Student: The target is a TRAM domain-containing protein. Where does the minibinder sit on it?

Target sequence: MVGELGRVTGTVGPGLVGEVIVRVRGGAEAFLAYPAEPGERIERGTVVMVTEYQPPRTVYVTSVYA

Starting binder: QSIAILVRQLNEKGGGYLAIRLNADDTIDMKSGDPEDRSLSAEEMFAQPGSMRMPLRAAVDELERILANQRFSPADRAKIEAIIAEARRRLQ

Computed backbone of the complex, before any changes:
């Protein structure tokens, strides 16, 4: 999980329960998502990387810049 | 036999929505929505792909963290607490 890429489908940010879709073995799955950096806001559509995984459905993410 | 709620996530930059569904098979689903989703019902949100289904114990733990760390109106907080209470009843 950690190090995987995903895409924000529900805005991630302080005070928000966000949503990301992450490609995992067997297809893409949705996760509850929180910002890895307190205060970070990541809008819908942004590519992110999973920095922490809390099984079964919660990840912490940060934006990935090209 | 599913119980579904929709609550508003209160955020200083504008809120979003969180849909929570307690399923008959002893799982809880969640969907996160943005402010532009304000016209959707919980049922409509769960019709979209990509739900976050999890077993009751994990869901209760996550919902308690959500209540501790996120802001909701007293009415919406009570809705979440009611789902937690029913989930805990099923876990006994």
């Amino acid at each position: 999980m950690v190090g995987e890429l995903g895409r924000v489908t529900g805005t991630v940010g302080p005070g928000l329960v966000g949503e990301v879709i992450v490609r995992v073995r067997g297809g893409a799955e949705a996760f509850l998502a929180y910002p890895a950096e307190p205060g970070e806001r990541i809008e819908r559509g942004t590519v992110v990387m999973v920095t922490e995984y809390q099984p079964p459905r919660t990840v912490y993410v940060t934006s990935v810049y090209a | 036999q599913s119980i579904a709620i929709l609550v508003r996530q209160l955020n200083e930059k504008g809120g979003g929505y969180l849909a929570i569904r307690l399923n008959a098979d002893d799982t809880i689903d969640m969907k996160s929505g943005d402010p532009e989703d304000r016209s959707l019902s919980a049922e409509e949100m769960f019709a979209q792909p990509g739900s976050m289904r999890m077993p009751l114990r994990a869901a209760v733990d996550e919902l308690e963290r959500i209540l501790a760390n996120q802001r909701f109106s007293p009415a919406d907080r009570a809705k979440i607490e009611a789902i937690i209470a029913e989930a805990r009843r099923r876990l006994q």

Tutor: Across several strands and their loops, where the target's hydrophobic Leu16, Val17 and Leu32 lie among charged Glu19, Arg44 and Arg57. All structures and binding outcomes here are computed predictions, not laboratory measurements.

Student: With that binder as the parent sequence, how does changing arginine 65 to histidine alter recognition?

Tutor: Predicted recognition is about the same. Arg65, on helix 2, has no steady target contact, and histidine only grazes target Tyr34.

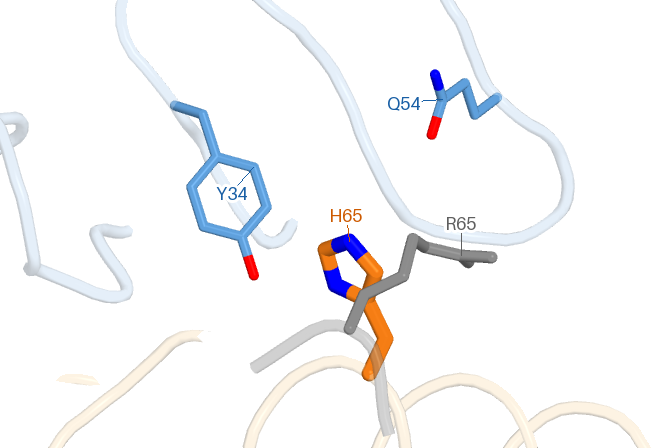
Arginine 65 (gray) to histidine (orange), with target Tyr34 and Gln54 in blue. The close-ups each come from a single predicted structure, whose polar contacts are dashed; the text goes by what most predictions agree on, which may be fewer bonds.

Student: What does isoleucine 66 to lysine do to affinity?

Tutor: Predicted affinity falls. Ile66 on helix 2 rests against target Val17, whereas the mutant cannot be placed reliably. A charge probably suits that hydrophobic spot poorly.

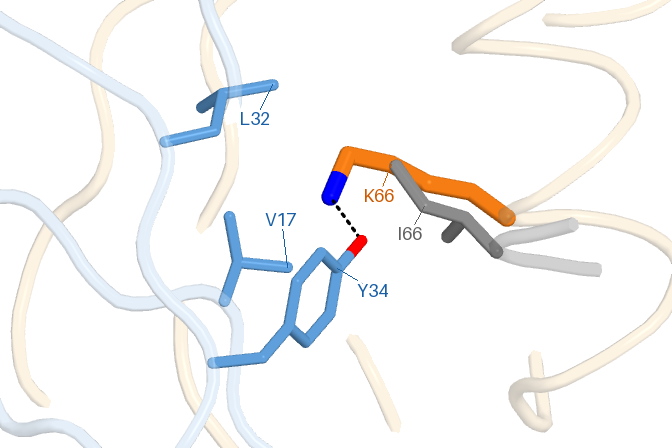
Isoleucine 66 to lysine, with target Val17, Leu32 and Tyr34.

Student: Does the lysine 31 to leucine mutant bind more tightly?

Tutor: No, predicted binding is weaker. Lys31 on strand 3 forms a salt bridge with target Glu19. Leucine cannot, which may be why no dependable binding arrangement emerges.

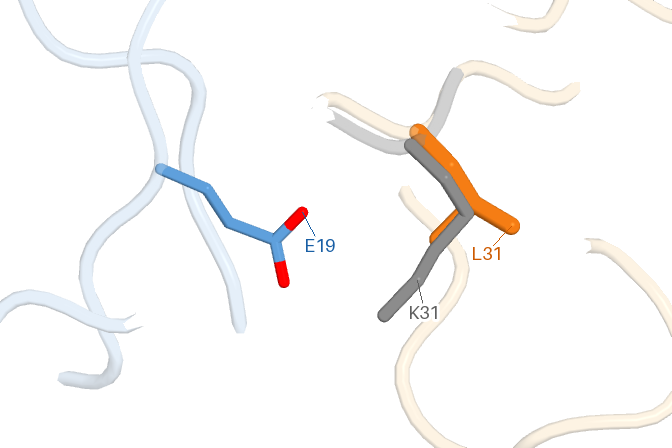
Lysine 31 to leucine, with target Glu19.

Student: Should proline 55 to aspartate enhance or reduce affinity?

Tutor: It is expected to do neither. On strand 4, neither residue keeps hold of the target.

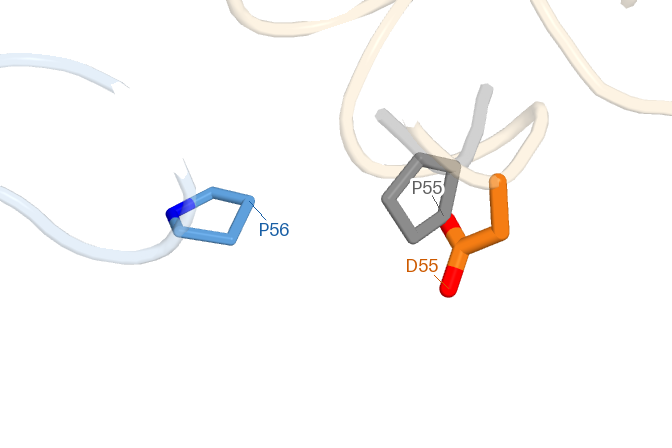
Proline 55 to aspartate, with target Pro56.

Student: How does aspartate 34 to asparagine affect recognition?

Tutor: Modelled recognition is essentially unchanged. This loop residue still hydrogen-bonds to target Thr11 and touches target Arg44. Its salt bridge to that arginine goes, so the charge seems dispensable here.

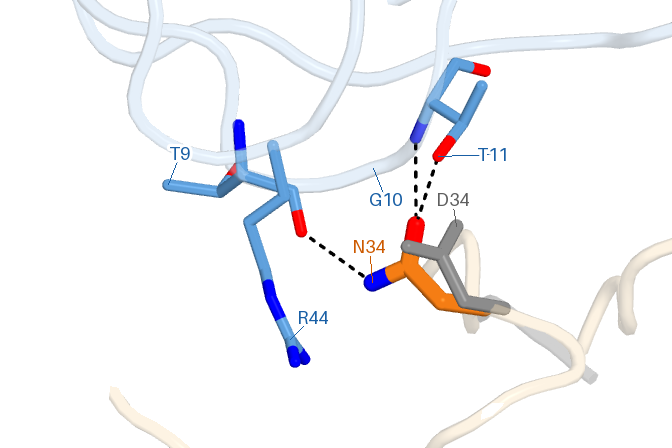
Aspartate 34 to asparagine, with target Thr11 and Arg44.

Student: What happens to affinity with arginine 65 to asparagine?

Tutor: Predicted affinity holds steady. Neither side chain engages the target consistently, and the parent sequence is still the starting one.

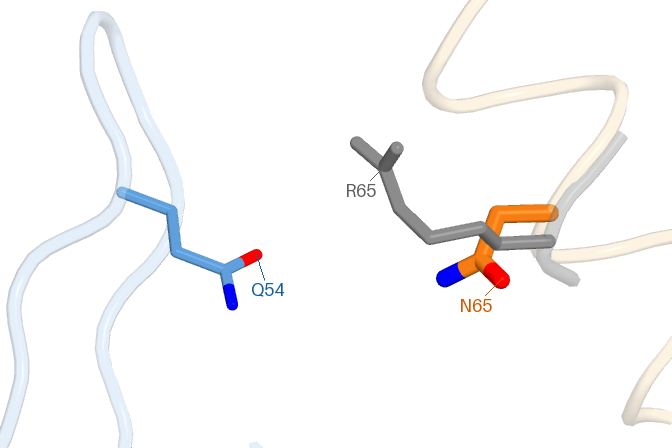
Arginine 65 to asparagine, with target Gln54.

Student: Does glutamine 70 to alanine tighten binding?

Tutor: Yes, predicted binding is far tighter, and this becomes the parent sequence. The loop glutamine touches target Gly15 and hydrogen-bonds to the backbone of target Leu16; alanine instead nestles against that leucine. Binder Asn11 and Gly14 gain hydrogen bonds to target Arg41, though binder Glu62 loses one to target Tyr34. The smaller residue may let the binder settle better.

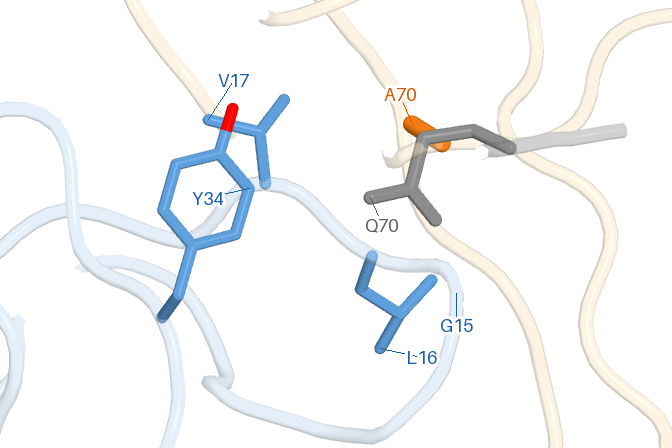
Glutamine 70 to alanine, with target Gly15, Leu16, Val17 and Tyr34.

Student: Is arginine 65 to glutamine likely to enhance or reduce affinity?

Tutor: It is expected to reduce it. Arg65 now lies against target Tyr34 and Thr58, hydrogen-bonding to the latter. Glutamine bonds to target Gln54 and Tyr60 instead, apparently a poor exchange, and binder Glu62 loses some of its contacts.

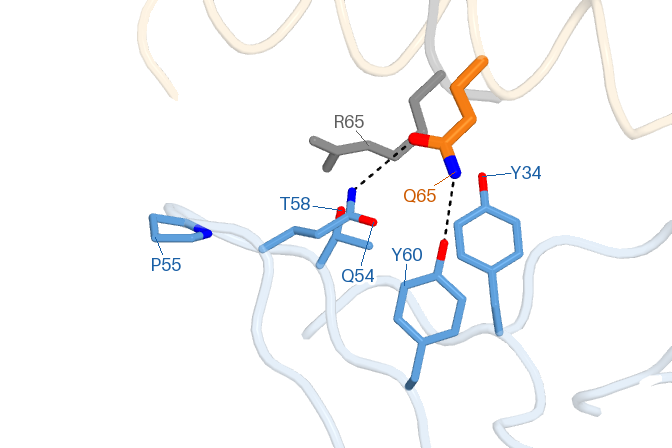
Arginine 65 to glutamine, with target Tyr34, Gln54, Thr58 and Tyr60.

Student: How does aspartate 34 to serine alter recognition?

Tutor: Predicted recognition improves, and the change is kept. Serine retains the hydrogen bonds to target Thr11 but leaves target Arg44, while binder Arg65 gains a bond to the backbone of target Pro55. Since asparagine makes no difference, small size may matter more than removing the charge.

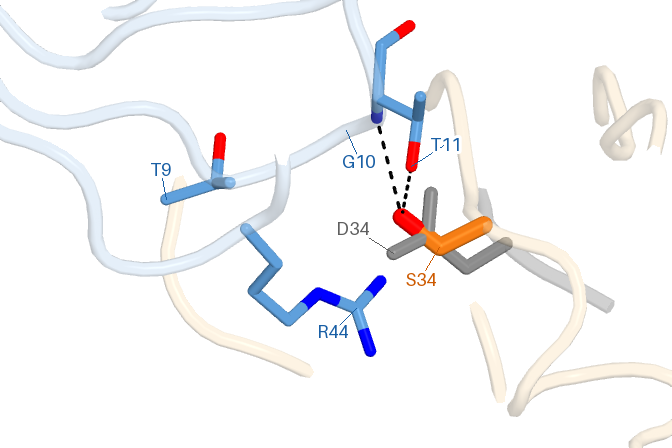
Aspartate 34 to serine, with target Thr11 and Arg44.

Student: Describe the effect of glutamate 62 to lysine on affinity.

Tutor: Predicted affinity falls sharply. From helix 2, Glu62 touches target Leu32 and Pro56 and hydrogen-bonds to target Arg57 and Thr58. The mutant docks differently, its lysine pairing with target Glu19, which suggests that glutamate helps orient the binder.

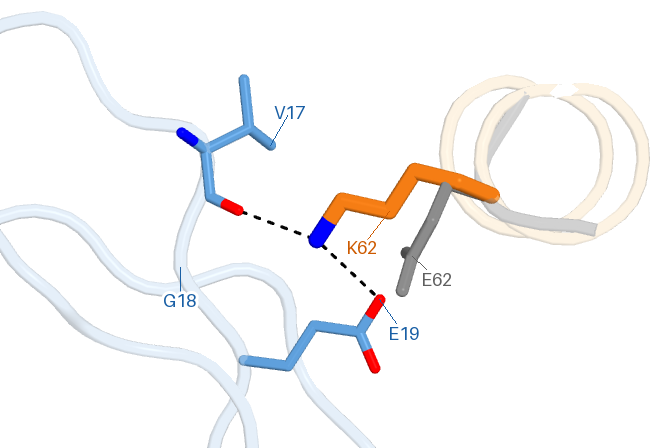
Glutamate 62 to lysine, with the old binder overlaid on the new pose beside target Val17, Gly18 and Glu19.

Student: Does the arginine 53 to aspartate mutant bind more tightly than the parent sequence?

Tutor: No, modelled binding is weaker. Arg53 on strand 4 hydrogen-bonds through its backbone to target Arg57, which aspartate hardly reaches. Binder Glu62 also loses its hold on target Pro56 and Arg57, so the cost may be partly indirect.

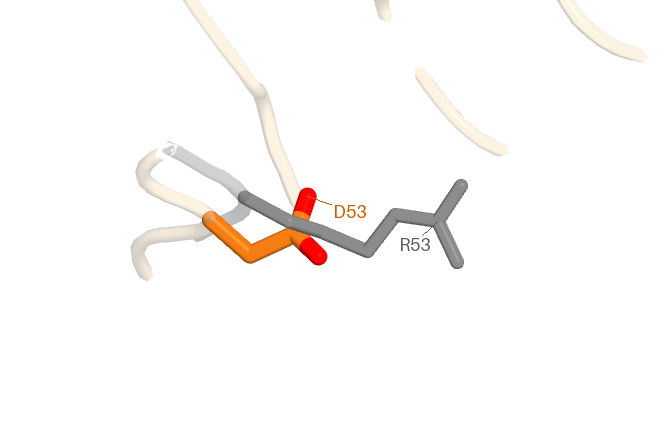
Arginine 53 to aspartate, with no target residue near enough to show.

Student: Would methionine 52 to glutamine enhance or reduce affinity?

Tutor: A large reduction is expected. Met52 on strand 4 sits among target Glu19, Ala30, Phe31, Leu32 and Arg57. Glutamine keeps those neighbours and adds hydrogen bonds, but these probably fail to repay the cost of stripping water from its amide. Binder Glu62 loses contacts too.

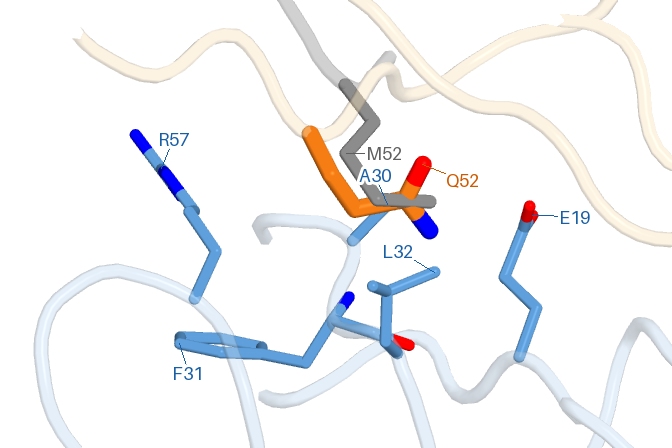
Methionine 52 to glutamine, with target Glu19, Ala30, Phe31, Leu32 and Arg57.

Student: What does glycine 33 to glutamate do to recognition?

Tutor: Predicted recognition worsens. Both loop residues merely brush the target around its Gly10, so the contacts don't explain it. The loop may need glycine's backbone freedom.

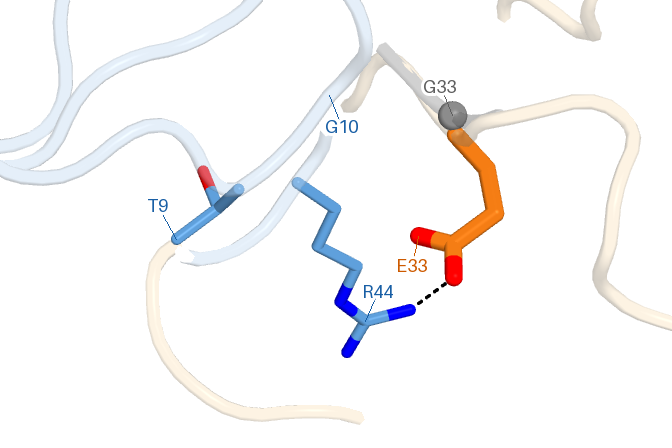
Glycine 33 to glutamate, with target Thr9, Gly10 and Arg44.

Student: How does affinity respond to serine 32 to alanine?

Tutor: Predicted affinity rises, and alanine joins the parent sequence. This strand 3 position loses its hydrogen bond to target Val17 but still touches target Gly18 and bonds through its backbone to target Glu19. Binder Gly33 gains a backbone-to-backbone hydrogen bond with target Thr11, which may outweigh the loss.

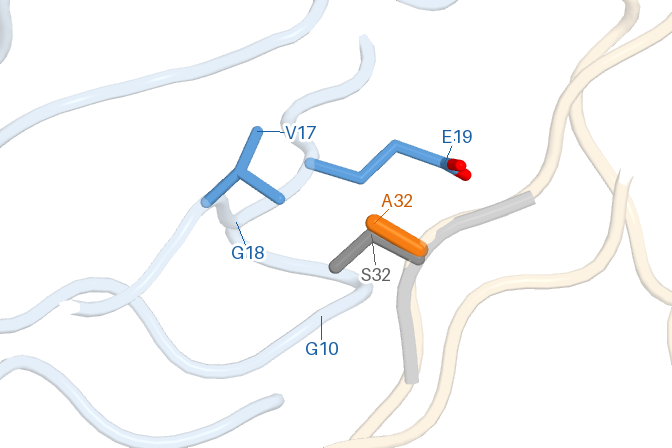
Serine 32 to alanine, with target Gly10, Val17, Gly18 and Glu19.

Student: In this parent sequence, does glutamate 62 to lysine tighten binding?

Tutor: No, predicted binding is weaker. This time lysine stays by target Leu32, Pro56 and Thr58, but binder Arg65 loses its hydrogen bonds to the target. The neighbouring positive charges may compete for the same site.

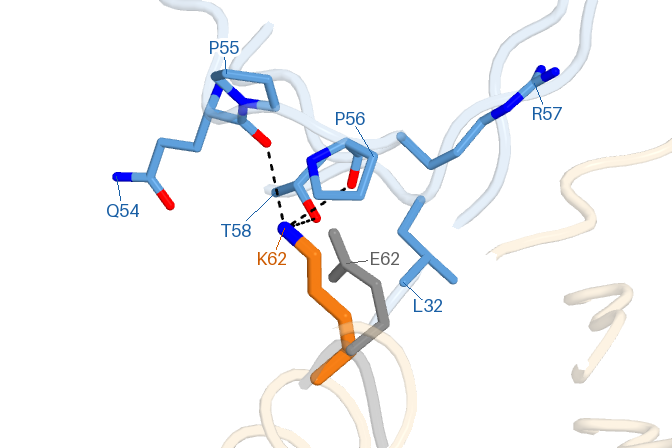
Glutamate 62 to lysine, with target Leu32, Gln54, Pro56 and Thr58.

Student: And would arginine 65 to asparagine now enhance or reduce affinity?

Tutor: It is expected to reduce it. Arg65 now hydrogen-bonds to target Thr58 and the backbones of target Gln54 and Pro55, while the shorter asparagine only skims target Tyr34. A previously neutral change becomes costly, presumably because there are now contacts to lose.

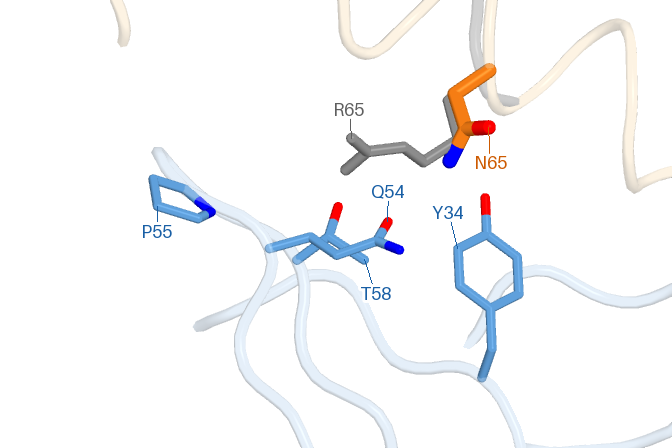
Arginine 65 to asparagine, with target Tyr34, Gln54, Pro55 and Thr58.

Student: How does aspartate 37 to serine alter recognition?

Tutor: Predicted recognition worsens greatly. This loop aspartate forms a salt bridge with target Arg44, and serine makes no lasting contact. With binder Asp34 already replaced, that bridge may be especially important.

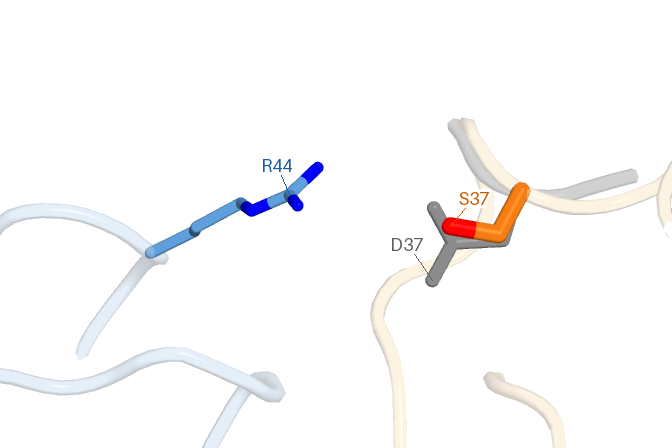
Aspartate 37 to serine, with target Arg44.

Student: What happens to affinity with alanine 70 to histidine?

Tutor: Predicted affinity drops steeply. Histidine touches target Gly15, Val17 and Tyr34 as well as Leu16, yet binder Asn11 and Lys13 lose contacts with target Arg41. The bulky ring probably nudges the binder out of its best fit.

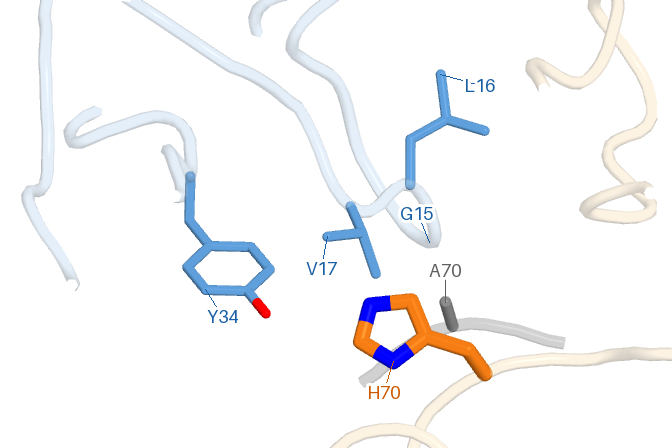
Alanine 70 to histidine, with target Gly15, Leu16, Val17 and Tyr34.

Student: Which design comes out best overall?

Tutor: The one carrying glutamine 70 to alanine, aspartate 34 to serine and serine 32 to alanine. It is predicted to bind far better than the start, with a confidently modelled interface.

Its sequence: QSIAILVRQLNEKGGGYLAIRLNADDTIDMKAGSPEDRSLSAEEMFAQPGSMRMPLRAAVDELERILANARFSPADRAKIEAIIAEARRRLQ

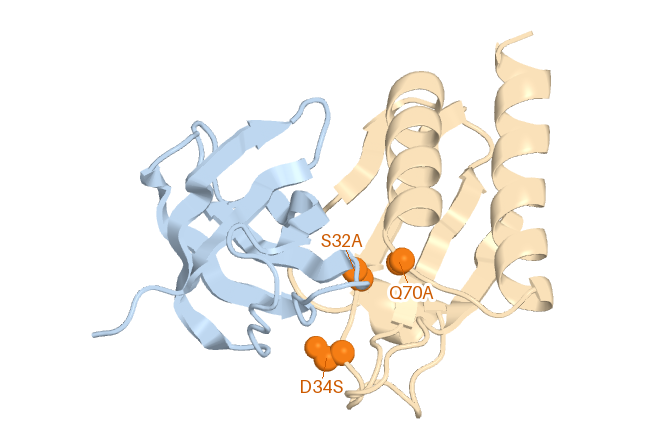
The final complex, with the target pale blue, the binder pale orange and the side chains that differ from the start as orange spheres.

Student: So what does this target want from a binder?

Tutor: The predictions favor hydrophobic side chains at binder positions 52 and 66: methionine beside target Phe31 and Leu32, and isoleucine against target Val17. Around them, they favor binder Lys31 and Asp37 pairing with target Glu19 and Arg44 respectively, and binder Glu62 and Arg65 hydrogen-bonding along the target's Gln54 to Thr58 stretch. Elsewhere, small residues fare best: binder Ala32, Gly33 and Ser34 near target Gly18 and Thr11, and binder Ala70 against target Leu16.

In the binder, they argue against bulk at 70, a polar amide at 52, lysine at 62 or 66, acidic residues at 33 or 53, removing the charge at 31 or 37, and shortening Arg65 once it engages the target.